Mutating a minibinder against a Chloroflexota AIG2-like protein

The target is a gamma-glutamylcyclotransferase AIG2-like domain-containing protein from Chloroflexota.

Target sequence: MRRRRAPREWVQHPIFVYGTLRPGQPNYGPFIGYYTVAILPALISGMTLYSLGAYPVMVESKGDSQVRGEVIILHPAAYYRVRLRLDQLEGCAPGEETGLYRRVKRQVKLINSSSEALVWCYLGNPEALAKYPHTPIPEGDWGVYLQEREISAKHD

Starting binder: FAEYFLIVLKLGRPAARKAVRLMLELAKEMKKDAGPLAPKYQELIEIYEEILRLSGNPKISDAEIAKEVKRLFKEYEKDPENVEVLYDLFYP

A model of the two together, with the target as the first chain:
């Protein structure tokens, strides 16, 4: 039996999710939910959020804009399997890059404490985003954006 | 190996303790079929139990817990077989 090698990076940084992977969103359960140790509300600064209709893309910006999400702390024994599946979902797997997202390390600020965390997140490539119709989300919160659209539809 | 716990401890003691409880239960399960490695799993079980004892005491600071966790894993990792036990536990 071939012995498994340690991943090149030993550090199991938590994962920051801001879109369809957020708790209560369609991809949370299938990809993350069984393996969650903790969910910590957080903000990432220097980012602008856009809607592509069914899902959002966060891109780096020079302003002070923030994007709301959650830091997901994963079961340590499932961490690398989950991260691989997330990389595949987001088109970031080695040799399989689709160009819309890249996985990067960034600092986020926890909402319910003064702590900051270094996390992995899936950041949009601006040149790839330009290929799709997209709408700014000025609030920086995918959940609020969806809720407001639902409320507006109900009042029509 | 210790770095996962240290990262989570900075984010909150309850989450860190939950992660350790999960790894403790996994280590107990893997010990059942470990054969000659069962004593190595038992050592690791005792490490996780000590971490829970320390982190369950509110008079012990997070800094003191982090220092002791680093020491426990550094000592455990001196034996290459223990490193392989950790690999199997973290990357099953």
């Amino acid at each position: 039996m071939r012995r498994r090698r340690a991943p090149r990076e030993w550090v199991q940084h938590p994962i920051f999710v801001y879109g369809t992977l957020r708790p209560g969103q369609p991809n949370y359960g299938p990809f993350i939910g069984y393996y969650t140790v903790a969910i910590l509300p957080a903000l990432i600064s220097g980012m602008t959020l856009y809607s592509l209709g069914a899902y959002p893309v966060m891109v780096e910006s020079k302003g002070d804009s923030q994007v709301r999400g959650e830091v997901i702390i994963l079961h340590p024994a499932a961490y690398y399997r989950v991260r691989l599946r997330l990389d595949q979902l987001e088109g970031c797997a080695p040799g399989e890059e689709t160009g819309l997202y890249r996985r990067v390390k960034r600092q986020v600020k926890l909402i319910n404490s003064s702590s900051e965390a270094l996390v992995w997140c899936y950041l949009g490539n601006p040149e790839a985003l330009a290929k799709y119709p997209h709408t700014p989300i000025p609030e920086g919160d995918w959940g609020v954006y969806l809720q407001e659209r639902e409320i507006s539809a109900k009042h029509d | 190996f210790a770095e996962y716990f240290l990262i989570v401890l900075k984010l909150g003691r309850p989450a860190a303790r939950k992660a350790v409880r999960l790894m403790l239960e996994l280590a107990k399960e893997m010990k059942k079929d470990a054969g000659p490695l069962a004593p190595k799993y038992q050592e690791l079980i005792e490490i996780y139990e000590e971490i829970l004892r320390l982190s369950g005491n509110p008079k012990i600071s997070d800094a003191e817990i982090a220092k002791e966790v680093k020491r426990l894993f550094k000592e455990y990792e001196k034996d290459p077989e223990n490193v392989e036990v950790l690999y199997d536990l973290f990357y099953p």

Every structure and outcome here is a computed prediction, and none has been measured.

Q: Is A19M+L22S+P92D predicted to be the better binder?

A: Yes, predicted better, and it becomes the current lead. In the binder's second helix, A19 only grazes target V37, while the longer methionine reaches target P76. S22 keeps leucine's contact with target H75, and the terminal D92 lets go of target A77. Binder Y4 and I7 gain packing around target H13, though L11 loses target I73 and K18 loses target V37. No single mutation can take the credit.

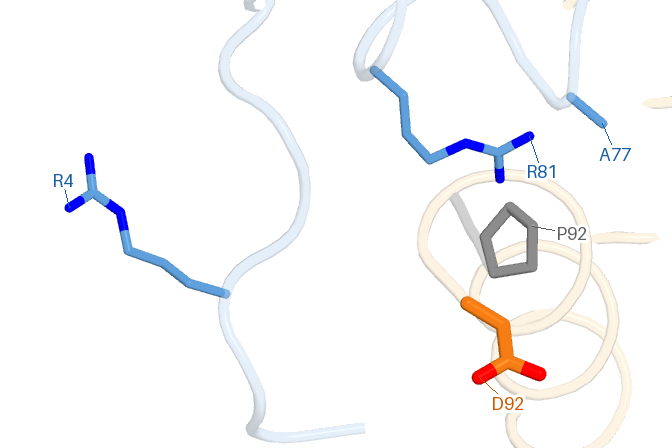
P92D near target R4, A77 and R81, with the old side chain gray, the new one orange and target residues blue. Dashes in these pictures mark polar contacts in a single prediction; some don't hold up in repeat predictions, and the text doesn't count them.

Q: What is the expected effect of G12Y+D92P on binding?

A: Essentially none is expected, so the lead stands. Tyrosine gives the loop after the first helix a side chain to rest on target L40, and binder L11 gains a backbone hydrogen bond to target S115. P92 merely brushes target A77. The added contacts bring no net gain.

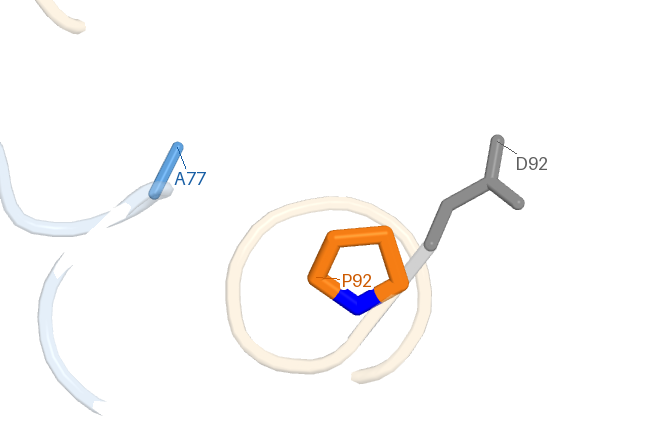
D92P beside target A77.

Q: Would ordering K10E+L26V+L89E give me a better binder?

A: No, a far worse one is predicted, with no reliable placement on the target. K10, in the first helix, lies near target E116, so reversing its charge may cause repulsion. Valine shortens the side chain that rests on target H75, and E89 puts a charge near the nonpolar target A77. Any of these could contribute.

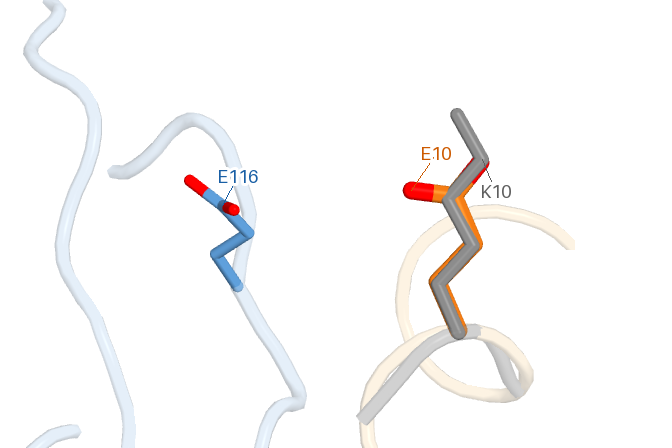
K10E near target E116, with the mutant overlaid on the lead's pose.

Q: Is L26F+L89F+Y91V an upgrade?

A: No, a predicted downgrade. F26 keeps target H75 and adds A77, while F89 skims target A77 just as leucine does. Near the binder's C-terminus, Y91 lies against target A6 and Y80, and valine holds neither. Losing that broad ring is a plausible cause.

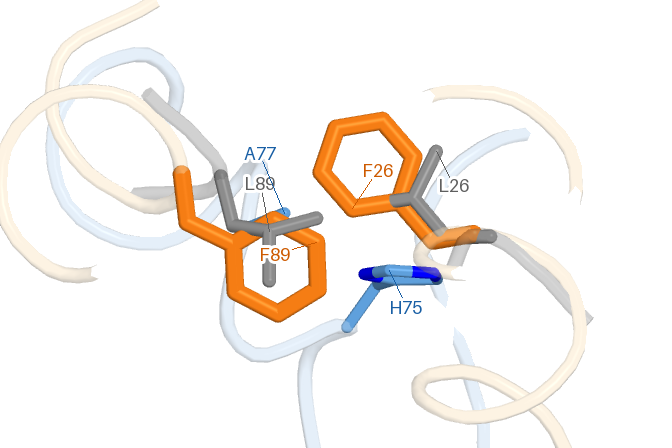
L26F+L89F with target H75 and A77.

Q: Would Y87E+D92P help or hurt the interaction?

A: Help, the prediction says, and this becomes the current lead. In the binder's last helix, Y87 packs against target R5. Glutamate packs against target R4 and R5 and hydrogen bonds to the backbone of R5 and A6, a sensible fit for an acid beside an arginine-rich tail. P92 only grazes target R81, and binder Y91 picks up target P7. D92P brought no gain alongside G12Y, which points toward Y87E without isolating it.

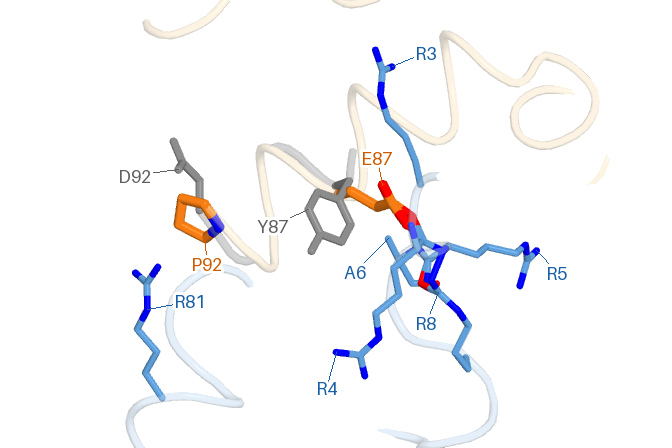
Y87E+D92P with target R3, R4, R5, A6, R8 and R81.

Q: Is S22T+M23R+L86N predicted to bind better than the lead?

A: No, predicted far worse, and the model cannot dock it confidently. In the lead, S22 and M23 sit against target H75 and P76. Arginine brings a charge to that nonpolar proline contact, and the branched threonine is less comfortable in a helix. L86 has no steady target contact, so asparagine there might instead unsettle the binder's fold.

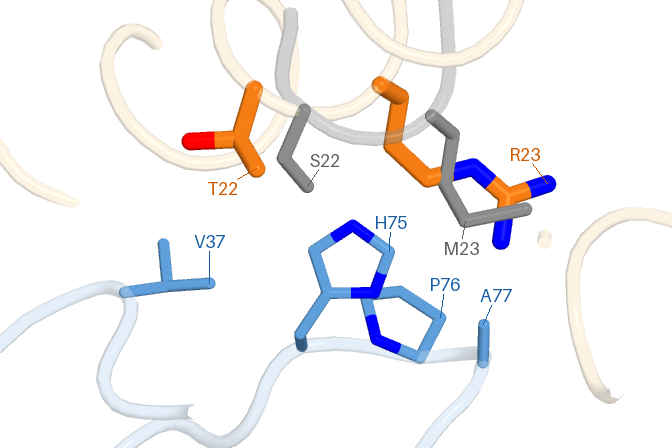
S22T+M23R with target V37, H75, P76 and A77.

Q: How is K18F+E87Y expected to affect binding?

A: It is expected to weaken binding greatly. In the current lead, K18 is back against target V37, hydrogen bonding to its backbone. Phenylalanine keeps the packing but cannot make that bond. Y87 spreads over target R5, A6, P7 and W10 but gives up glutamate's backbone bonds. Binder D88 gains a salt bridge to target R2, while Y4 and L11 each lose a contact. The lost hydrogen bonds may outweigh the new contacts.

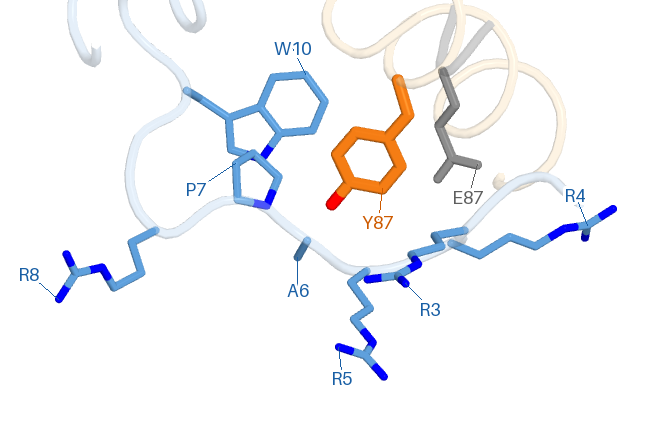
E87Y along target R3 through R8 and W10.

Q: Would I get a better binder by ordering I7M+E77Y?

A: No, a worse one is predicted. I7, in the first helix, packs against target H13 and P14, whereas the more flexible methionine keeps only H13. Binder Y4, L11 and Y91 also shed contacts. Position 77 has no steady target contact with either residue, so the looser fit at 7 is the more visible explanation.

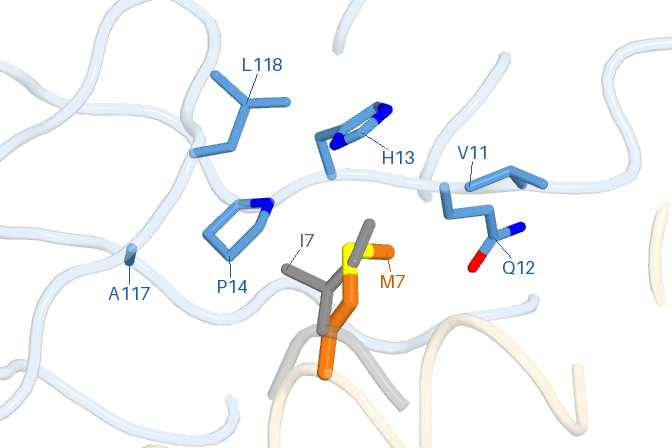
I7M near target V11, Q12, H13 and P14.

Q: Is L11H+L89F an upgrade?

A: No, a steep predicted downgrade, with no trustworthy pose. Binder L11 nestles among target L40, L110, E116 and A117, a largely hydrophobic patch where polar histidine probably fits poorly. L89F alters only a glancing contact with target A77, though it has now appeared in two losing mutants and cannot be cleared.

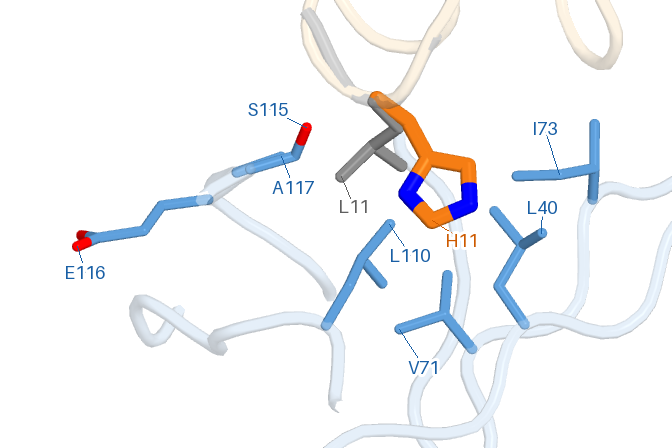
L11H among target L40, I73, L110, E116 and A117, with the mutant overlaid on the lead's pose.

Q: Would M19Y+P92R help or hurt?

A: Hurt badly, by prediction, leaving the binding pose uncertain. M19 packs against target P76, where a rigid tyrosine may be too bulky. R92 adds positive charge near target R81, which proline only brushes. Crowding and repulsion are both plausible.

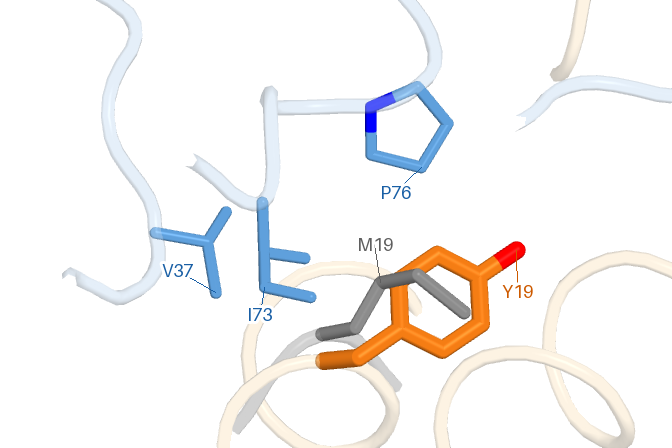
M19Y with target V37, I73 and P76.

Q: Is G12Y+S22L+Y91F predicted to be the better binder?

A: Yes, predicted better, and it is the new lead. Y12 again rests on target L40, and the restored L22, a good helix former, keeps target H75. Without its hydroxyl, the ring at 91 holds target Y80 and trades A6 and P7 for R8 and W10. Binder M19, M23 and F90 gain target I73, A77 and Y80 respectively, while L11 loses target E116. Better hydrophobic packing may explain the gain, though the mutations cannot be separated.

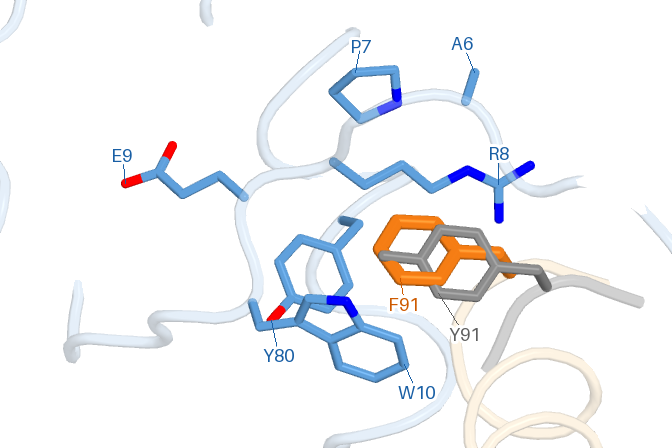
Y91F with target A6, P7, R8, W10 and Y80.

Q: What should I expect R21Q+I47V to do to binding?

A: No real change is expected, and the lead stays. These positions, in the second and third helices, make no steady target contact before or after, which fits the outcome.

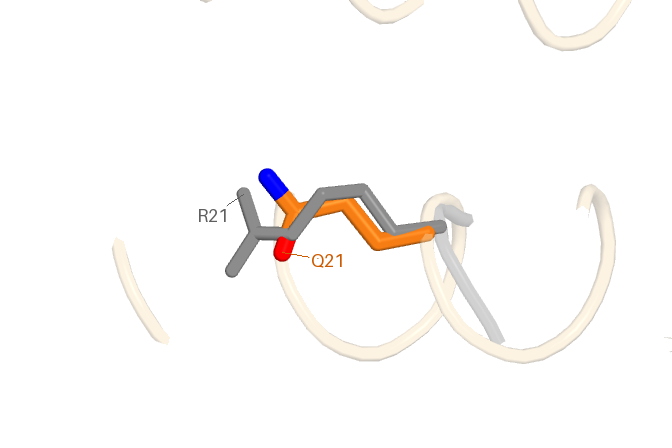
R21Q, with no target residue close enough to draw.

Q: Would ordering V8Y+D88L+F91V get me a better binder?

A: No, the prediction is a far worse binder with no dependable pose. Tyrosine may overfill the spot where V8 meets target I73. Leucine cannot form D88's salt bridge with target R3, and valine removes the ring lying against target R8, W10 and Y80. Both mutants with V91 have lost, though each carries other changes.

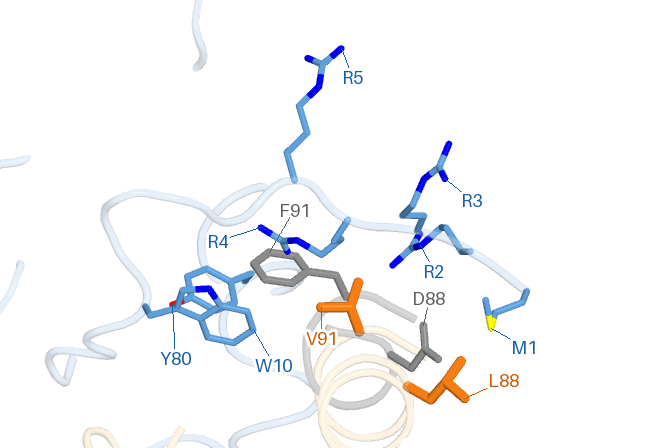
F91V+D88L with target R2 through R5, W10 and Y80.

Q: Is F1G+M19A an upgrade?

A: Yes, a predicted upgrade, and it takes over as the current lead. The N-terminal F1 packs against target P76, whereas glycine only skims target W10. A19 keeps target P76 but gives up methionine's contacts with V37 and I73. Binder Y4 also loses target H13, P14 and its hydrogen bond to the L74 backbone. The contacts do not explain this gain, but methionine at 19 is evidently dispensable here.

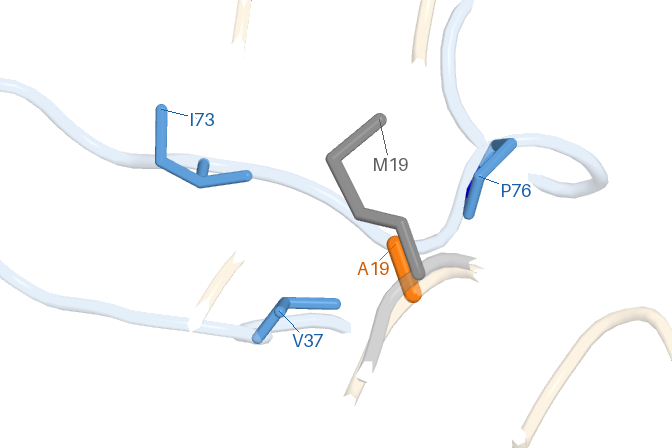
M19A with target V37, I73 and P76.

Q: Would E84T+L86V help or hurt the interaction?

A: It is predicted to hurt, so the lead is kept. In the last helix, T84 loses glutamate's faint contact with target R3. L86 by now packs against target W10, which the shorter valine hardly reaches, and binder E3 loses target V11. Both new residues also favor helices less, which may add to the cost.

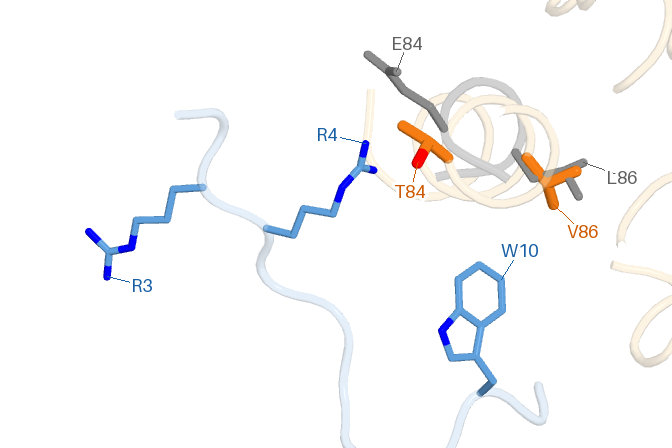
E84T+L86V with target R3, R4 and W10.

The best design overall is the lead produced by F1G+M19A. It is predicted to bind far better than the start, with a confidently modelled interface. Positions 19, 22 and 92 have returned to their original residues, leaving F1G+G12Y+Y87E+Y91F.

Final binder: GAEYFLIVLKLYRPAARKAVRLMLELAKEMKKDAGPLAPKYQELIEIYEEILRLSGNPKISDAEIAKEVKRLFKEYEKDPENVEVLEDLFFP

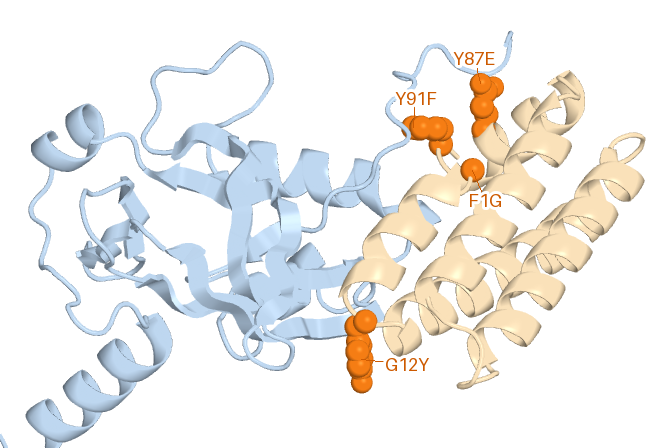
The final complex, with the target pale blue, the binder pale orange and side chains that differ from the start as orange spheres.

So what does this target want? The predictions favor a mostly hydrophobic face, although mutations tested in groups leave each position's role an inference. At the binder's N-terminal end, they favor compact aliphatic I7, V8 and L11 against target P14, I73 and the L110/A117 patch, with aromatic Y4 on target Q12 and P76 and Y12 on target L40. In the second helix, they favor K18 hydrogen bonding to the target V37 backbone, alanine or methionine at 19, and nonpolar L22 and M23 over target H75, P76 and A77, though serine is tolerated at 22. At the C-terminal end, L86, E87, F90 and F91 gather around target W10, with a ring at 91 reaching target Y80 and acids at 87 and 88 suiting the nearby arginine-rich tail.

The predictions argue against polar or charged residues at binder positions 11 and 23, bulky rings at 8, 18 and 19, and valine at 86 or 91. Charges placed beside like charges on the target, as in K10E and P92R, also appear only in mutants predicted to be far worse.